The binder covered a surface of a WYL domain-containing protein from Bacillota where an exposed helix lies beside several strands, presenting nonpolar side chains bordered by charged and polar ones.

Target sequence: MLRVSNQKDNNDDIKIKRLYADDVGICGKVIIIQNAMNKNVNVKIRYNSKQEILNKEIPPVKIVKFIDKNLFYLISIENGELAYYRINRIIDIKLTKTKSIVSDEDLKLLDIFDYGYHICNRH

Starting binder sequence: SKKDQKKIDKLIKKIAKEIKKIQKINYESPEGDKKAEKLILKHAKKIFKYADKIAKILFKKAKKRVSVIELIANIAGIMAGGNPIYVDIPYLPQ

Modelled complex:
Amino acid sequence: MLRVSNQKDNNDDIKIKRLYADDVGICGKVIIIQNAMNKNVNVKIRYNSKQEILNKEIPPVKIVKFIDKNLFYLISIENGELAYYRINRIIDIKLTKTKSIVSDEDLKLLDIFDYGYHICNRH
Amino acid sequence: SKKDQKKIDKLIKKIAKEIKKIQKINYESPEGDKKAEKLILKHAKKIFKYADKIAKILFKKAKKRVSVIELIANIAGIMAGGNPIYVDIPYLPQ
């Protein structure tokens, strides 16, 4: 479905510099994640899960965005299951030299995102 | 127009240069990690500024609303040969 013809963003430039600061932080994290996925290496994250701060090294496998929202998720596969990390809850992230090891069978879990152009999910 | 497209192409090149600088940042030590975070933010500010100019041109001239972060993510994905996020963004560099 073409988002451009139906997209209407009611939040334009009026919201100002505070929004810029948050968006710049997300921008840096997205660039690191894309670089790690391209190099097929793990990332180390400190993540705010609401209950506790998690320190994890994970294989990044995909970035997804909810249509019509500014919510970006880092997708990982851990112990044969999809894991979802909201990028705005990642406190810090850094690239490692550890190669990501995710089986071809586990990568099939990402097929749900091929339908996901239209997914509005609860995560 | 051709003038607007030349502006967009120039801004994309500037974004690409800044992304390359982020990709070269080294995380070797705890002190290097703090320095790395500062450098990432420095380059990300420039990237966001350039991408915001692109978004304003697209809105002003073509009435296309483009998320600045999506634009940046797709440019970075293409440069890295990686997996772009699946969002619909009308003018991405090759």

The binder's three helices lay against the target helix from Tyr20 to Asn38, with further contacts around target Lys65 and Lys94. All structures were computed, and every outcome was inferred from those models rather than measured. Each variant was built on, and compared with, the best design so far, called the working design. Substituted residues always belong to the binder.

## Variant 1: Gln23 and Ala44

Lysine was put in place of Gln23, which lay against target Asn35, and isoleucine in place of Ala44, which grazed target Val24, Cys27 and Gly28. The complex was predicted to be less tight than the starting one. No reliable binding arrangement emerged. Isoleucine may have crowded the target helix, though the lysine could equally have been responsible.

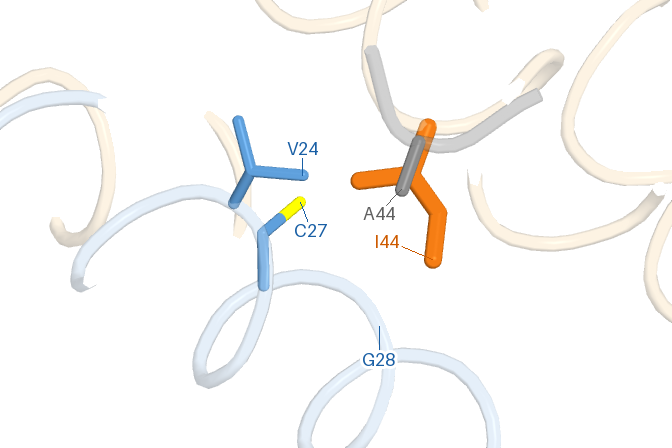
Isoleucine in place of Ala44 near target Val24, Cys27 and Gly28, with the old side chain gray, the new one orange and target residues blue. Throughout, dashed lines are the polar contacts of just the one model drawn; some don't hold up in repeat predictions, and the text doesn't count them.

## Variant 2: Asp52

Glutamine was put in place of Asp52, which packed against and hydrogen-bonded to target Tyr20. The variant was a much stronger predicted binder and became the working design. Gln52 made no lasting contact, the binder shifted, and its Phe48 left target Tyr20. These losses did not explain the gain, but removing a negative charge from the region of target Asp23 may have helped.

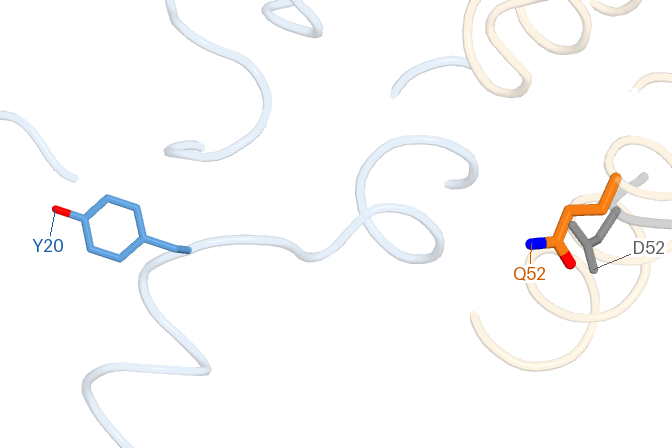
Glutamine in place of Asp52 near target Tyr20.

## Variant 3: Ile69

Tyrosine was put in place of Ile69, which nestled among target Asp23, Ile26 and Phe72. The predicted effect was strongly unfavorable. The binder could no longer be placed with confidence, suggesting that a site suited to a compact aliphatic side chain could not accommodate a large, hydroxyl-bearing ring.

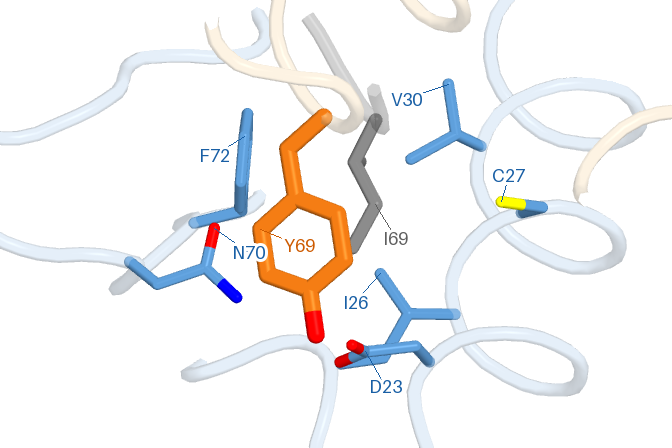
Tyrosine in place of Ile69, overlaid on the earlier pose, with target Asp23, Ile26, Cys27, Val30 and Phe72.

## Variant 4: Ile22 and Ile72

Leucine was put in place of both Ile22, which touched target Ile31, and Ile72, which touched target Cys27 and Ile31. Predicted binding was greatly reduced. No dependable pose was found. Because leucine matches isoleucine in size and differs in branching, shape probably mattered at one or both positions.

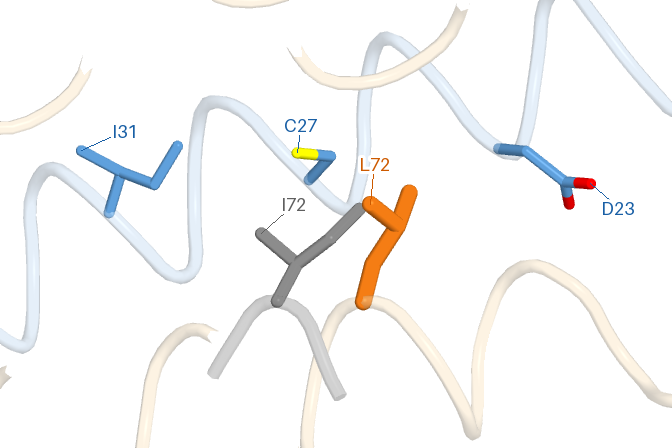
Leucine in place of Ile72 near target Asp23, Cys27 and Ile31.

## Variant 5: Phe48 and Ile69

Isoleucine was put in place of Phe48, which covered target Asp23, Val24 and Cys27, and asparagine in place of Ile69, which met target Asp23, Ile26 and Phe72. Predicted affinity went down sharply. In a shifted pose, Ile48 kept its partners and added target Tyr20, while Asn69 stayed against target Ile26 and Phe72 and hydrogen-bonded to target Asp23. Those bonds may not have repaid the cost of burying an amide among nonpolar groups, although Ile48 may have contributed too.

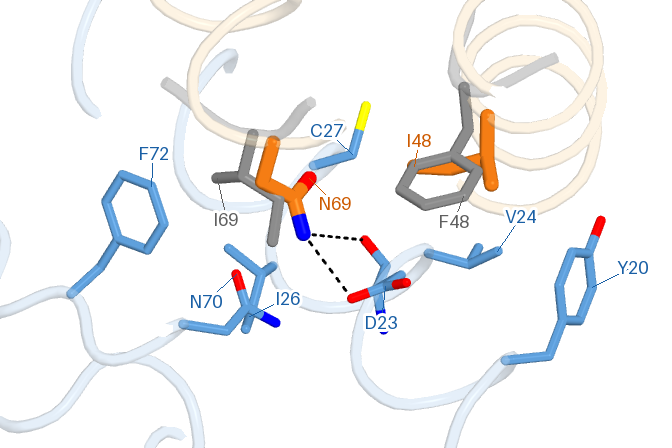
Asparagine in place of Ile69 and isoleucine in place of Phe48, with target Tyr20, Asp23, Val24, Ile26, Cys27 and Phe72.

## Variant 6: Ser29 and Asp88

Alanine was put in place of Ser29 in a loop, and lysine in place of Asp88 in the binder's strand. Neither old residue had a persistent target contact. The modelled complex was tighter, and both substitutions were kept.

Lys88 lay against target Ile67, and the Ala29 backbone hydrogen-bonded to target Lys94. As the pose shifted, binder Asn26 gained packing on target Ile32 and hydrogen bonds with target Ile93 and Lys94, while binder Asp33 lost its salt bridge to that lysine. The new bonds plausibly outweighed the losses, but neither substitution could be credited alone.

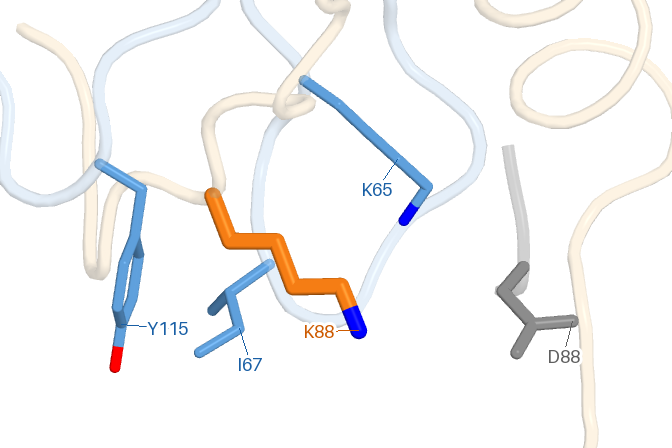
Lysine in place of Asp88 near target Lys65, Ile67 and Tyr115, with the old binder overlaid on the new pose.

## Variant 7: Ala80 and Pro84

Asparagine was put in place of Ala80, which rested on target Asn38, and valine in place of Pro84, which brushed target Tyr117. The variant was a weaker predicted binder. Asn80 added a backbone hydrogen bond to target Asn38, but Val84 had no stable partner. Binder Lys88 left target Ile67, and binder Ala73 lost a hydrogen bond to target Gln34, so one local gain apparently came at a wider cost.

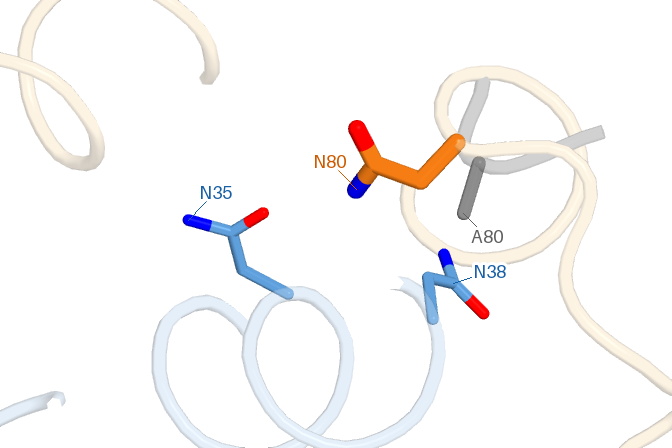
Asparagine in place of Ala80 near target Asn35 and Asn38, with the old binder overlaid on the new pose.

## Variant 8: Ile78 and Tyr86

Glutamine was put in place of Ile78, which had no regular target contact, and phenylalanine in place of Tyr86, which skimmed target Tyr115 and Tyr117. The predicted effect was favorable, and the pair was carried forward. Gln78 remained out of contact, whereas Phe86 settled against target Ile63, Lys65 and Phe72. Losing the hydroxyl probably let the ring enter this largely nonpolar patch, though that substitution was not tested alone.

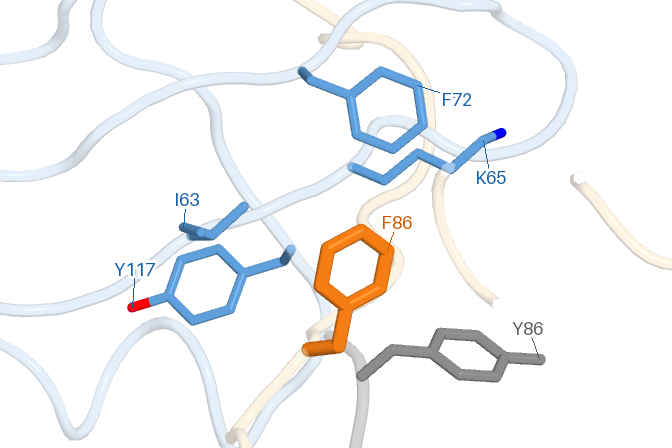
Phenylalanine in place of Tyr86 with target Ile63, Lys65, Phe72 and Tyr117.

## Variant 9: Ile19 and Asn26

Valine was put in place of Ile19, which touched target Ile31, and phenylalanine in place of Asn26. That asparagine packed on target Ile32 and Lys94 and hydrogen-bonded to target Lys94 and the backbone of Ile93 and Leu95. Computed binding was greatly reduced. The model gave no trustworthy pose. A phenyl ring cannot replace an amide's hydrogen bonds, and valine may also have thinned the packing.

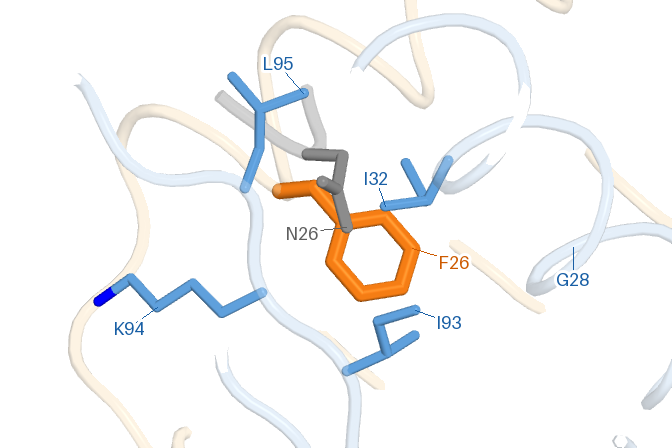
Phenylalanine in place of Asn26 with target Ile32, Ile93, Lys94 and Leu95.

## Variant 10: Glu28, Ala44 and Ile72

Aspartate was put in place of Glu28, proline in place of Ala44 and valine in place of Ile72. Glu28 had grazed target Lys94, Ala44 had grazed target Val24 and Gly28, and Ile72 had packed on target Cys27 and Ile31. Predicted affinity went down.

Asp28 lost contact, Pro44 pressed on target Gly28, and Val72 kept both partners. Binder Asn26 lost hydrogen bonds to target Ile93 and Lys94. Proline may have distorted the second helix, but the three effects could not be separated.

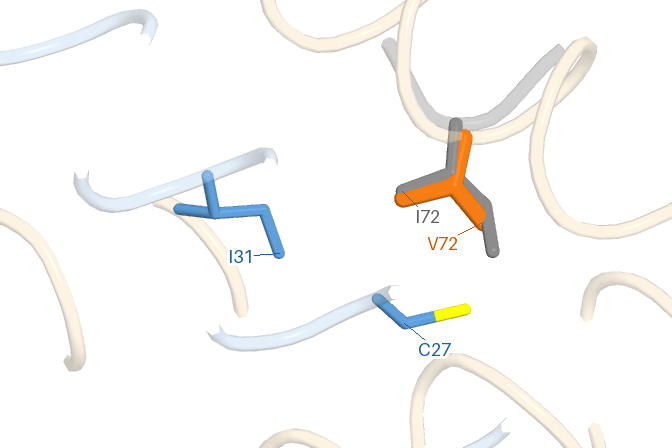
Valine in place of Ile72 beside target Cys27 and Ile31.

## Variant 11: Asp9 and Lys20

Lysine was put in place of Asp9 and arginine in place of Lys20, two first-helix residues without steady target contacts. The complex was predicted to be about as tight as before, and the working design stood. Neither new side chain engaged the target, which likely explains why even a charge reversal was tolerated.

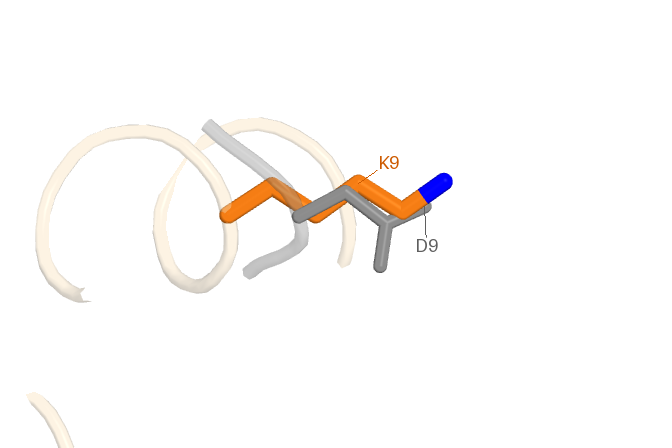
Lysine in place of Asp9, with no target residue near enough to be drawn.

## Variant 12: Gln23 and Phe86

Threonine was put in place of Gln23, which lay on target Asn35, and tyrosine in place of Phe86, which packed on target Ile63, Lys65 and Phe72. The variant was a weaker binder in the prediction. Thr23 gained a hydrogen bond to target Asn35, but Tyr86 made only glancing contacts, and binder Val87 lost its backbone pairing with target Lys65. Together with variant 8, this suggested that the hydroxyl hindered seating of the strand, although threonine remained a possible cause.

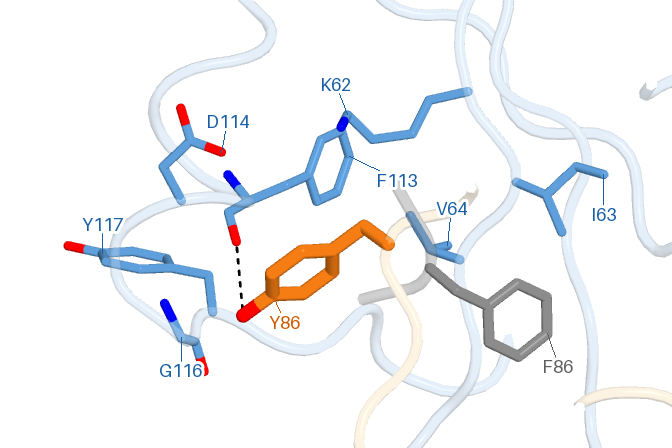
Tyrosine in place of Phe86 near target Lys62, Ile63, Val64 and Tyr117.

## Variant 13: Pro84 and Leu92

Threonine was put in place of Pro84, now lightly touching target Gln34, and valine in place of Leu92, which had no consistent partner. There was essentially no predicted effect, and neither was kept. Thr84 hydrogen-bonded to target Gln34 as binder Ala73 lost its bond to that residue, perhaps an even exchange. Val92 only brushed target Phe66 and Tyr73.

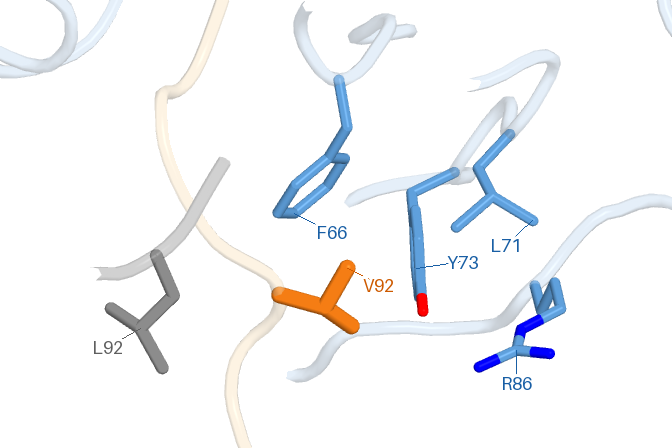
Valine in place of Leu92 near target Phe66 and Tyr73, with the old binder overlaid on the new pose.

## Variant 14: Phe48, Ser67 and Ala73

Methionine was put in place of Phe48, aspartate in place of Ser67 and leucine in place of Ala73. Phe48 had covered target Asp23, Val24 and Cys27, Ser67 had skimmed target Lys65 and Phe72, and the Ala73 backbone had hydrogen-bonded to target Gln34. Predicted binding was enhanced, and this became the working design.

The pose shifted, with Met48 keeping the old partners and adding target Tyr20. Asp67 formed a salt bridge with target Lys65, and Leu73 reached target Val30, Ile63 and Phe72. Both charge pairing and fuller nonpolar packing could have helped, in unknown proportions.

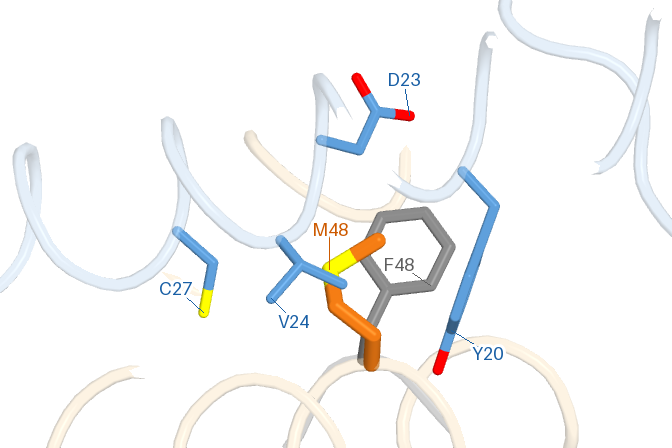
Methionine in place of Phe48 with target Tyr20, Asp23, Val24 and Cys27.

## Variant 15: Asn26 and Ala76

Methionine was put in place of Asn26, still hydrogen-bonded along target Ile93 to Leu95, and lysine in place of Ala76, which just reached target Gln34. Modelled affinity fell steeply. No convincing arrangement was obtained. Like phenylalanine, methionine lacks the amide for those backbone bonds, and lysine may have been too long for its site.

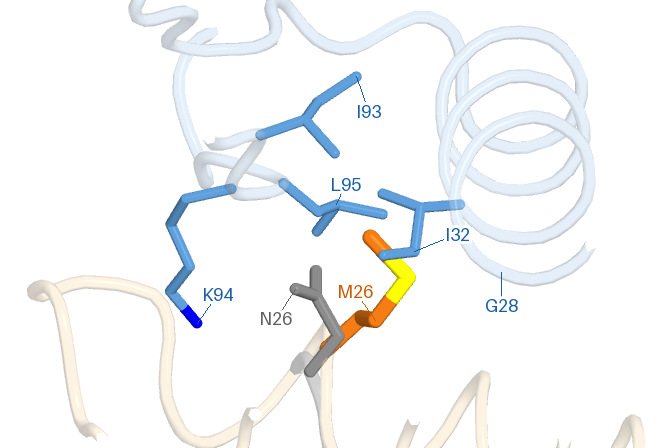
Methionine in place of Asn26, overlaid on the earlier pose, with target Ile32, Ile93, Lys94 and Leu95.

## Variant 16: Ile19 and Lys88

Valine was put in place of Ile19, which touched target Ile31, and tryptophan in place of Lys88, which lay along target Lys65 and Ile67. The complex was predicted to be far less tight. Both new residues kept the same partners, but the binder shifted, and its Gln52, Ile69 and Ile89 left target Tyr20, Val30 and Phe66, respectively. The bulky indole may have displaced the strand, although valine at position 19 had now appeared in two large losses.

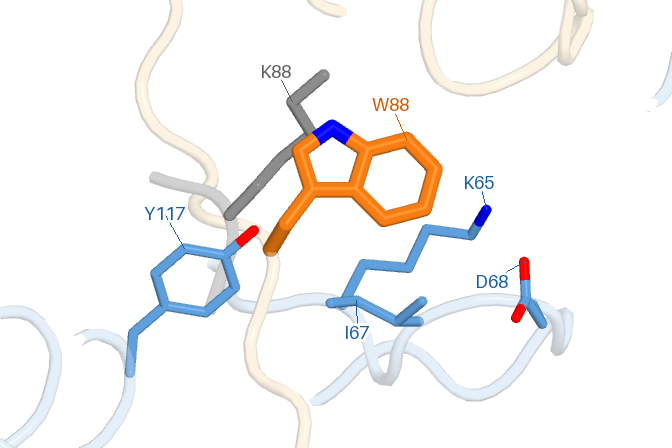
Tryptophan in place of Lys88 with target Lys65, Ile67, Asp68 and Tyr117.

## Variant 17: Asn26

Glutamine alone was put in place of Asn26, which packed on target Ile32 and Lys94 and hydrogen-bonded along target Ile93 to Leu95. The variant was a weaker predicted binder. Gln26 retained only the Ile32 contact, and binder Tyr27 lost its hold on target Lys94 and Leu95. One extra methylene probably put the amide out of register with the target backbone.

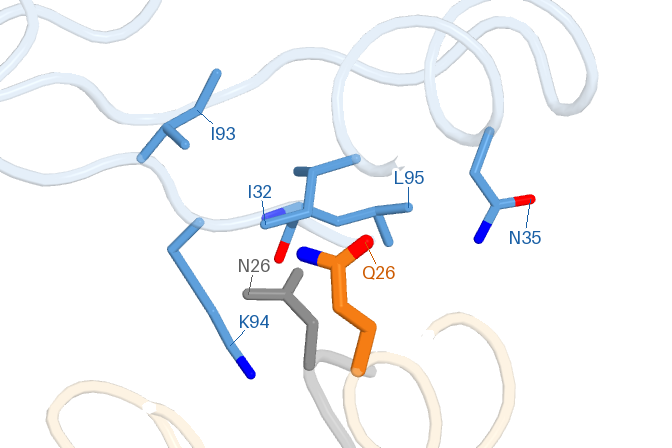
Glutamine in place of Asn26 with target Ile32, Ile93, Lys94 and Leu95.

## Variant 18: Ala76 and Tyr91

Phenylalanine was put in place of Ala76, which lightly touched target Gln34, and glutamate in place of Tyr91, which packed on target Asp68 and Cys120. The predicted effect was strongly unfavorable. Phe76 met target Ile31 and Gln34, but the pose shifted and binder Ile72 left target Ile31. Glu91 merely grazed target Phe66. The new ring may have wedged the helices apart, or glutamate may have been repelled by target Asp68.

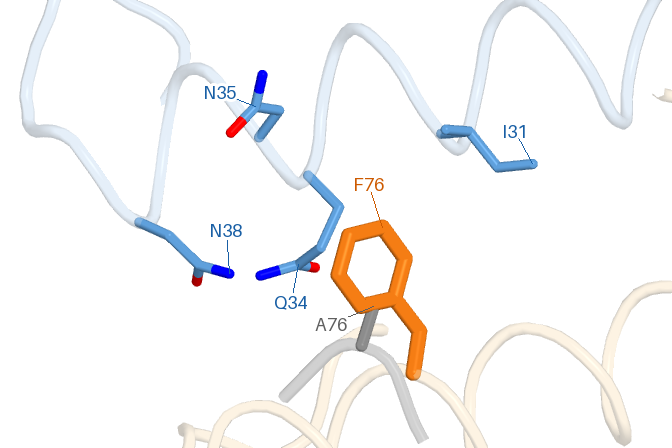
Phenylalanine in place of Ala76 with target Ile31, Gln34, Asn35 and Asn38.

## Final design

The best design overall was variant 14, which had a confidently modelled interface and was predicted to bind far better than the starting binder. Its substituted positions held Ala29, Met48, Gln52, Asp67, Leu73, Gln78, Phe86 and Lys88.

Final binder sequence: SKKDQKKIDKLIKKIAKEIKKIQKINYEAPEGDKKAEKLILKHAKKIMKYAQKIAKILFKKAKKRVDVIELILNIAGQMAGGNPIFVKIPYLPQ

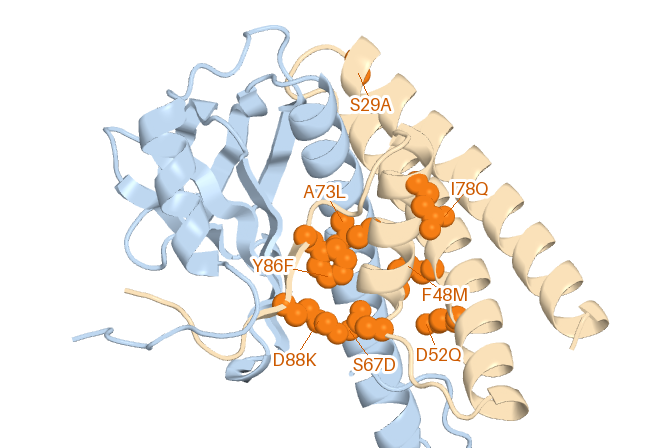
The final complex, with the target pale blue, the binder pale orange and the side chains that differ from the start as orange spheres.

The predictions favored closely fitted nonpolar side chains along the target helix: binder Ile19, Ile22 and Ile72 around target Ile31, Met48 over target Val24 and Cys27, and Ile69 and Leu73 against target Val30 and Phe72. At the margins, they favored binder Asn26, whose short amide matched the backbone of target Ile93 to Leu95, neutral glutamine over aspartate at position 52, and acidic Asp67 and Glu70 beside target Lys65. Binder residues 87 to 90 paired through their backbone with target Ile63 to Asp68, supported by Phe86, Lys88, Ile89 and Tyr91.

The predictions most clearly disfavored tyrosine at binder position 69 and lengthening Asn26. Evidence from combined substitutions also cautioned against nonpolar residues at 26, a polar one at 69, enlarging Ala44 or Ala76, reshaping the core isoleucines, tyrosine at 86, tryptophan at 88 and an acid at 91. Added hydrogen bonds did not reliably improve predicted binding, especially when contacts elsewhere gave way.